Sequence changes in a nanobody against a DjlA domain protein

The surface this nanobody covers is mostly helix, with stretches of loop alongside, and it mixes leucines and isoleucines with polar and charged side chains. It belongs to a co-chaperone DjlA N-terminal domain-containing protein from Tenacibaculum.

Target sequence: MKSVSFTKDFYRAISNLFYSFSMIDKTMSVQEKKEIVWAVKQEWATNEYGFDSEELIYETMRSLIKEKQNADQAFEKFKVFFIANKELFSKDVKQELLEACHKICNADHGKNKSELILLTKLHKLIKTSNLNN

Starting nanobody: EVQLVESGGGLVQPGGSLTLSCAASGFTFRLQIDAWYRQAPGKKRELVAAINNGGKTGYMDSVKGRFTISRDNAKNSVYLQMNSLRAEDTAVYYCARLYVNPDVKDSWGQGTLVTVSS

Predicted structure:
């Protein structure tokens, strides 16, 4: 049974997540961009809901870049969506998101900064689901 | 199953140094995080520092510049060098291994106490 979870808002939420990881250190590397594109094409691209989810993800990320959205605020937007919509984040969705974010963190050799702290916070958010206290 | 054993905690004066060690037994995954957390009495457990298999590190602002996390892959061990210790660093320190696969339960050690006496 298809869930209502795969609306435009779902894809905008994961776009905010990818944006937060790629921009937390204030720059997005070519390697990080390639990892995002690869992840999107493998796991998140579909037309089955009446819109092009791949293009929606890229459009959302371009808008966030143009706005110079704060990376921590983008992560918080994802977090709020996740907490409100936990039923949409199946085991497979959780694993795919974590794998994508791990690969983004590993894509650039020179970054030993805030990305790993953010990844650790994502692990806690996704695996504990204990965010409403 | 992966087991984590911390060591190196103890009593130290303010301004002093300690090295914490976390010996892991068992396998490693290519996509994992090793982290140190701490829990002071009456407080929530908080992240301190993290390191991945590629050697990238991250630190919370409260310890940045004073603490250094490192790995020795040959010994399957993770370390936390703590310098310029302060009273607020007093806590039980836990090492953790966080896995991408949701079916693999994250690994936690039993903790090692660090006391910084003022």
């Amino acid at each position: 049974m298809k869930s209502v979870s795969f609306t435009k808002d779902f894809y905008r939420a994961i776009s905010n997540l990818f944006y937060s990881f790629s921009m937390i250190d204030k720059t997005m590397s070519v390697q990080e961009k390639k990892e995002i594109v690869w992840a999107v094409k493998q796991e998140w691209a579909t037309n089955e809901y009446g819109f092009d989810s791949e293009e929606l993800i890229y459009e959302t990320m371009r808008s966030l870049i143009k706005e110079k959205q704060n990376a921590d605020q983008a992560f918080e937007k994802f977090k709020v969506f996740f907490i409100a919509n936990k039923e949409l984040f199946s085991k497979d969705v959780k694993q795919e998101l974590l794998e994508a974010c791990h690969k983004i963190c590993n894509a650039d050799h020179g970054k030993n900064k805030s990305e790993l702290i953010l990844l650790t916070k994502l692990h806690k958010l996704i695996k504990t689901s204990n965010l409403n206290n | 199953e992966v087991q984590l054993v911390e060591s190196g905690g103890g009593l130290v004066q303010p301004g002093g140094s300690l090295t914490l060690s976390c010996a892991a037994s068992g396998f490693t995954f290519r996509l994992q995080i090793d982290a140190w957390y701490r829990q002071a009495p009456g407080k929530k457990r908080e992240l301190v520092a993290a390191i991945n298999n590629g050697g990238k590190t991250g630190y919370m602002d409260s310890v940045k510049g004073r603490f250094t996390i490192s790995r020795d892959n040959a010994k399957n061990s993770v370390y936390l060098q703590m310098n310029s210790l302060r009273a607020e660093d007093t806590a039980v320190y836990y090492c953790a291994r966080l896995y991408v696969n949701p079916d693999v339960k994250d690994s936690w050690g039993q903790g090692t106490l660090v006391t910084v006496s003022s």

Every structure and outcome here is a model's prediction, and none comes from an experiment. Residues are numbered sequentially along each chain, without an antibody numbering scheme.

At the start, the binder's CDR1 lies over target H102, CDR2 reaches toward target N106, and CDR3 touches target K91 and K127. Each step mutates the working design, meaning the best one so far.

The first step, V100D in CDR3, is predicted to reduce affinity compared with the starting design. The valine rests against target L98, E99 and H102, while the aspartate variant cannot be placed reliably. Putting a negative charge beside a leucine and a glutamate is a plausible cause. The valine stays.

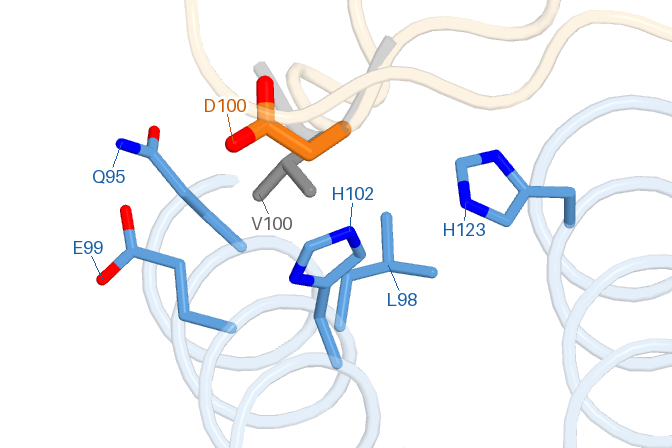
V100D near target Q95, L98, E99 and H102, with the old side chain in gray, the new one in orange and target residues in blue. Throughout, dashed lines are the polar contacts of just the one model drawn; only those that persist from model to model count as bonds in the text.

Next comes G54A in CDR2, and this variant is expected to bind better. Glycine makes no steady contact, whereas alanine's methyl group meets target N106. Binder I33 also picks up target H123. The methyl may fill a small gap or steady the loop, and G54A joins the working design.

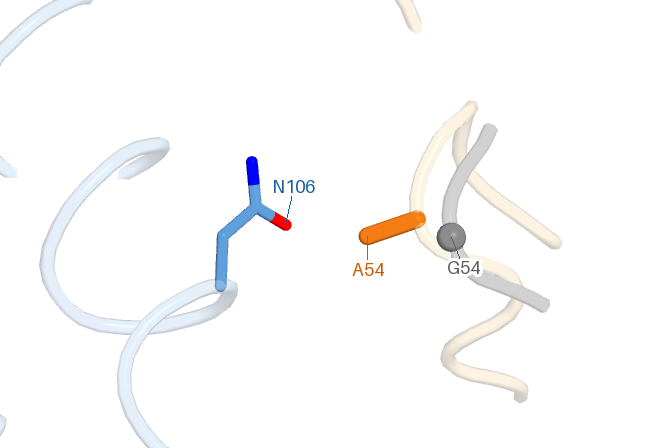
G54A beside target N106.

With Y99I in CDR3, predicted binding holds steady. Both residues hydrogen bond to target K127 through their backbone, which probably explains why the side chain matters little. The working design keeps tyrosine.

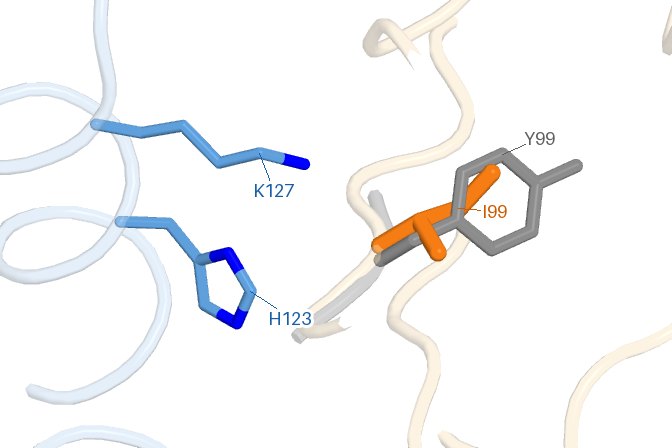
Y99I with target H123 and K127.

The binder with K56N in CDR2 comes out as a stronger predicted hit than the working design. Lysine hydrogen bonds to the backbone of target C105 and D108 and leans on N112. Asparagine bonds to the backbone of C105 and G110 and leans on K113, while binder Y59 gains contact with target N112. The shorter side chain may let CDR2 settle more closely against this target loop. K56N is carried forward.

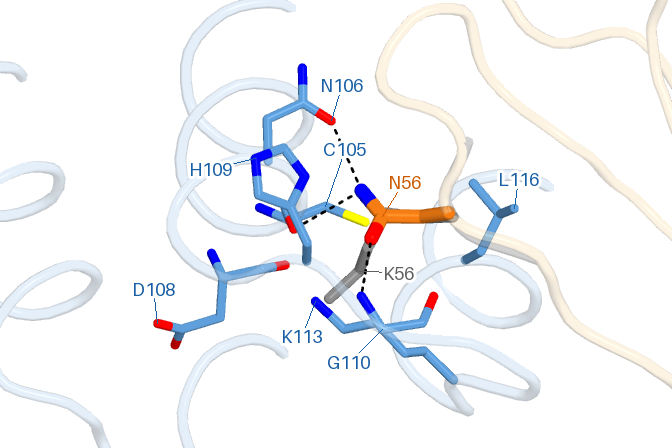
K56N among target C105, D108, G110 and K113.

The G58W mutation in CDR2 seems to hurt badly in the model. Glycine only grazes target N112, K113, L116 and I117, and with tryptophan no dependable pose emerges. There is probably no room for a large ring here, so glycine stays.

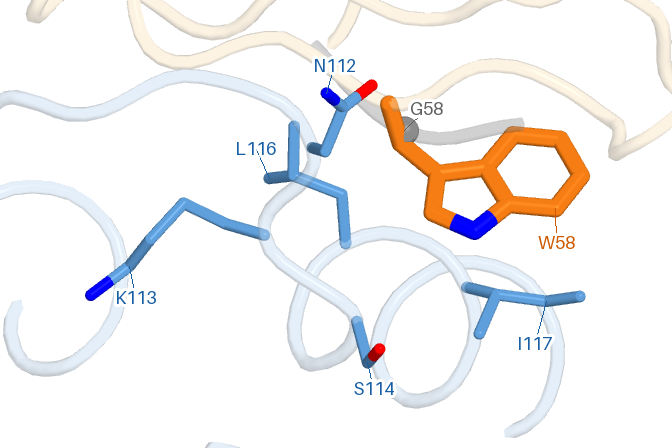
G58W with target N112, K113, L116 and I117.

For N56I with P102D, the computed call is no difference. Isoleucine trades the asparagine's hydrogen bonds for packing against target C105, N106, H109, N112 and L116. In CDR3, the aspartate keeps proline's contact with target K91, leaves Q95, touches K127 and hydrogen bonds to T128. Binder A54 loses target N106. Gains and losses may cancel, and the pair is set aside.

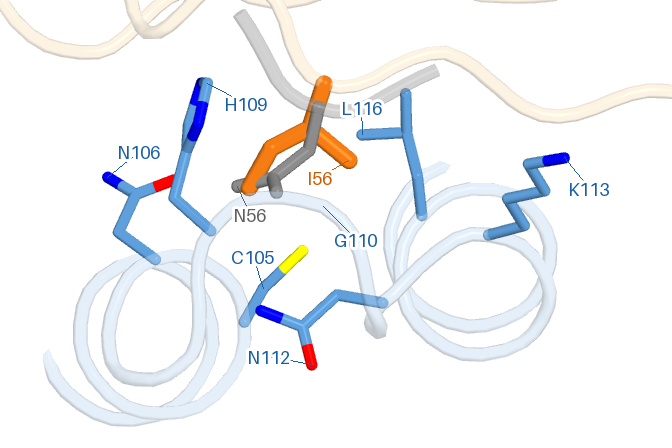
N56I among target C105, N106, H109, N112 and L116.

Y59M in CDR2 is predicted to preserve affinity. Tyrosine lies against target N112, while methionine only brushes N112 and I117, suggesting that the ring's contact contributes little. The working design is unchanged.

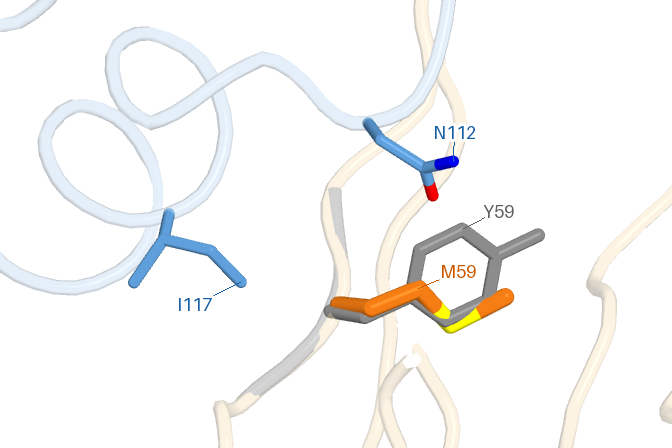
Y59M near target N112 and I117.

Pair P102D with D106E, both in CDR3, and the variant is expected to bind better. Where proline touched target K91 and Q95, aspartate forms a salt bridge with K91. The longer glutamate keeps the old bridge to target K127 and also reaches K124. Elsewhere, binder R30 gains a bridge to target E99, though binder N56 and Y99 lose their hydrogen bonds to target C105 and K127, respectively. Matching acids to lysines is a likely source of the gain, but neither mutation is tested alone. Both enter the working design.

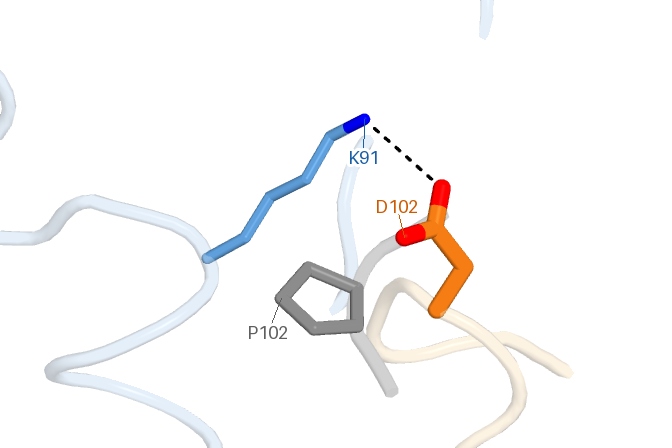
P102D beside target K91, with the old binder laid onto the new pose.

With T57I in CDR2, modelled binding stays level. The backbone hydrogen bond to target K113 survives, and an added contact with K111 brings no evident benefit. Threonine stays.

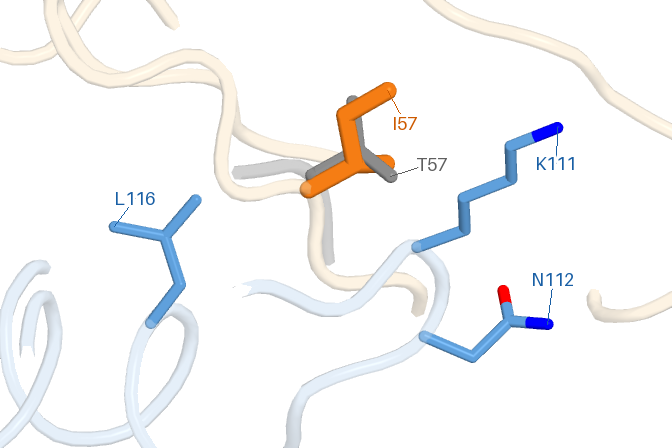
T57I with target K111, N112 and L116.

The binder with T57F is a comparable hit to the working design in the prediction. Phenylalanine loses the backbone bond to target K113 and only skims the nearby surface, and binder A50 leaves target L116. The contacts do not explain why these losses cost so little. The mutation is not kept.

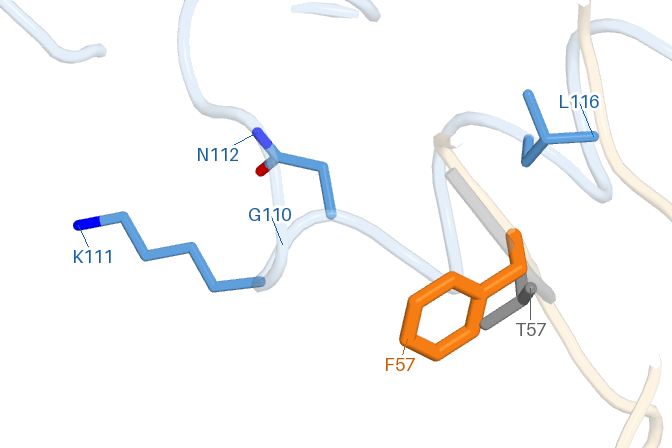
T57F with target G110, K111, N112 and L116.

The I33S mutation in CDR1 appears to hurt computed binding severely. Isoleucine nestles among target H102, L116, L119, T120 and H123. With serine the pose shifts, leaving this residue faintly touching target V80, and binder R30, L31 and A50 lose contacts too. A small polar side chain probably cannot hold this largely nonpolar patch, so isoleucine remains.

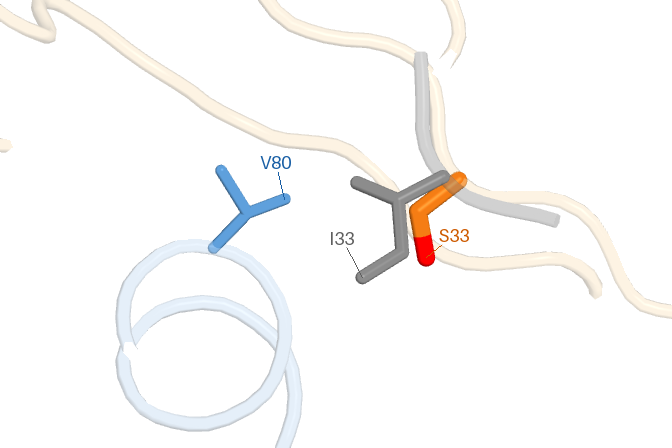
I33S and target V80, with the old binder laid onto the new pose.

For A50G with D102S, the predicted verdict is far worse. In CDR2, glycine gives up most of alanine's contact with target L116. Serine replaces the salt bridge to target K91 with hydrogen bonds to that residue's backbone and to N130. Binder L31 also slips off target L98 and E99. Either mutation could be responsible, and both are dropped.

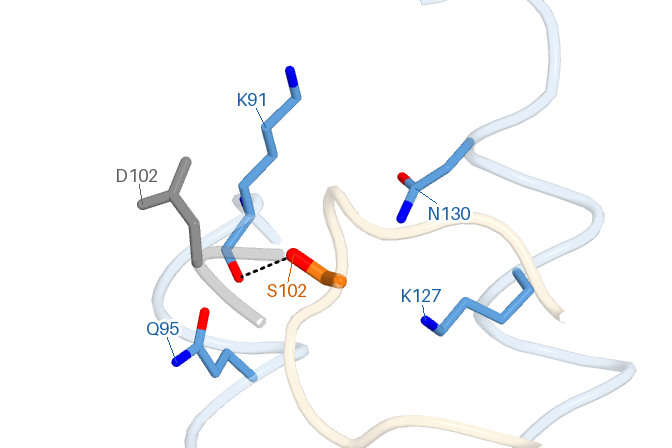
D102S with target K91, Q95, K127 and N130, the old binder laid onto the new pose.

L31S in CDR1, together with G58F, is predicted to reduce affinity sharply. The leucine normally covers target L98, E99 and H102, and the glycine sits just off L116 and I117. The variant has no trustworthy pose. Crowding at position 58 would fit the earlier tryptophan result, though lost leucine packing may matter too. Neither is kept.

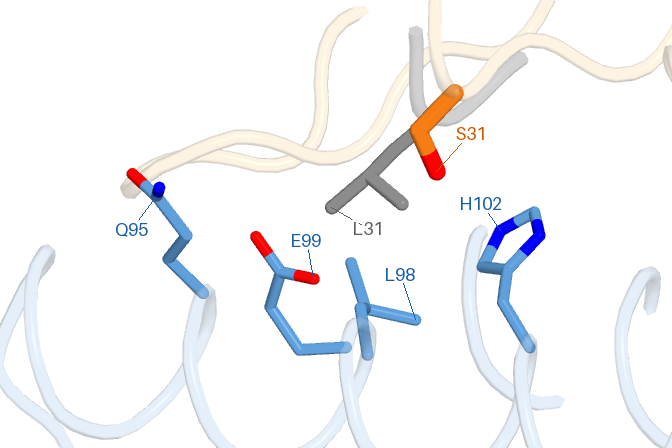
L31S with target Q95, L98, E99 and H102, the variant laid onto the earlier design's pose.

Put L98D and Y99G into the binder's CDR3, and it is expected to bind far worse. The leucine spans target T120, H123 and K124. Aspartate retains only H123 of these, while adding a salt bridge to K127. Position 99 hardly touches the target either way, but glycine may loosen the loop, and binder D102 and D103 both lose contacts with target K91. The new bridge apparently cannot compensate, and the pair is discarded.

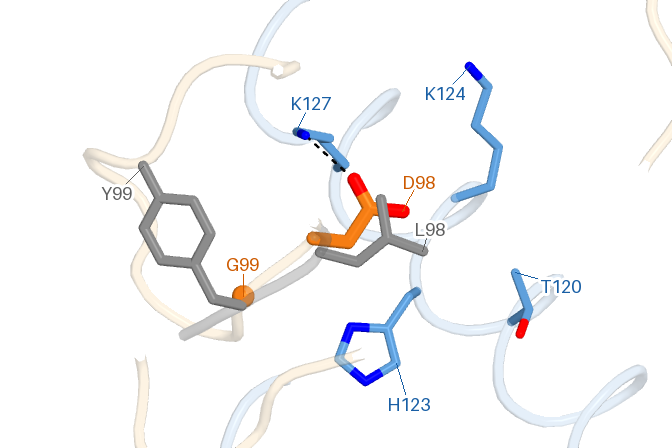
L98D and Y99G with target T120, H123, K124 and K127.

With Q32L and I33Y in CDR1, predicted binding weakens. The new leucine reaches target L98 and H102, where glutamine only grazed H102. Tyrosine keeps target L116, L119 and T120 but loses H102 and H123, and binder L31 loses its packing. New hydrogen bonds from binder N53 to target H102 and N106 seem not to repay the rearrangement. The working design stands.

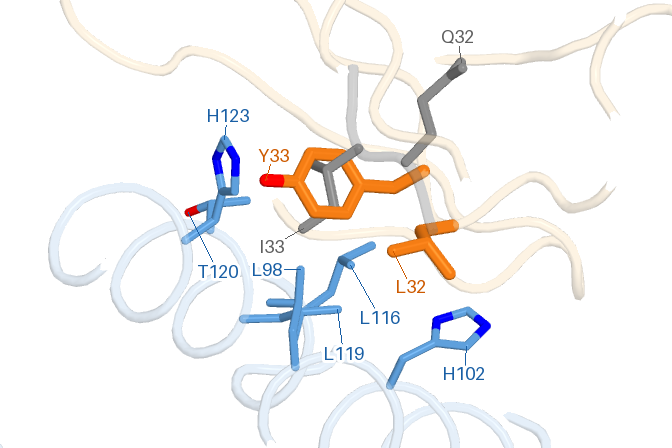
I33Y and Q32L among target L98, H102, L116, L119, T120 and H123.

The binder with I33Y and N52F is a far weaker predicted hit. In the working design, CDR2's N52 hydrogen bonds to target N106 and shares target L116 with binder I33. Two added rings might overcrowd that spot, but without a reliable pose this is a guess. Neither mutation is carried forward.

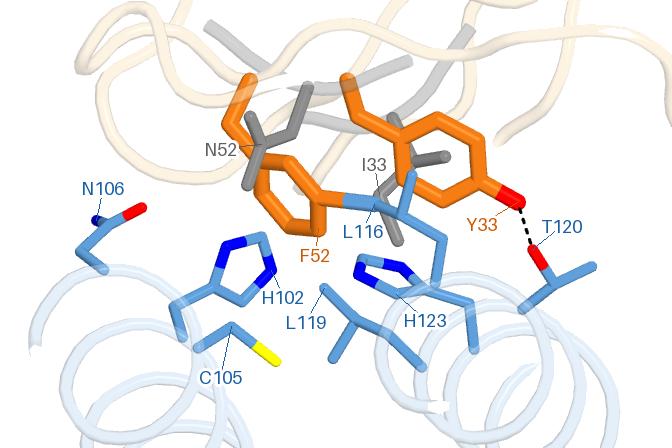
I33Y and N52F with target H102, N106, L116 and L119.

The best design overall carries G54A, K56N, P102D and D106E. It is predicted to bind far better than the starting nanobody, and its interface is modelled with confidence.

Final sequence: EVQLVESGGGLVQPGGSLTLSCAASGFTFRLQIDAWYRQAPGKKRELVAAINNAGNTGYMDSVKGRFTISRDNAKNSVYLQMNSLRAEDTAVYYCARLYVNDDVKESWGQGTLVTVSS

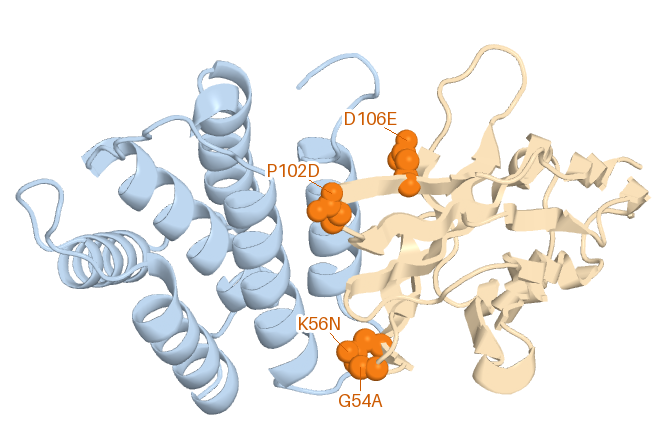
The whole final complex, with the target in pale blue, the binder in pale orange and the side chains that differ from the start as orange spheres.

The predictions favor a binder with an aliphatic center. Binder I33 sits among target H102, L116, L119, T120 and H123, with binder L31, A50 and L98 nearby and framework L47 and M60 against target I117. Around that center, they favor acids that reach the target's lysines: binder D102 for K91 and binder E106 for K124 and K127, supported as a pair. In CDR2 they favor alanine over glycine at 54 and asparagine over lysine at 56, with N52 retained for its hydrogen bond to target N106. Binder positions 57, 59 and 99 tolerate the single swaps tried, without gaining from them.

The clearest things to avoid in the binder, by these predictions, are a small polar residue at 33, a bulky ring at 58 and an acid at 100. Paired mutations also caution, less directly, against rings at 33 and 52 and against stripping the nonpolar side chains from 31, 50 and 98.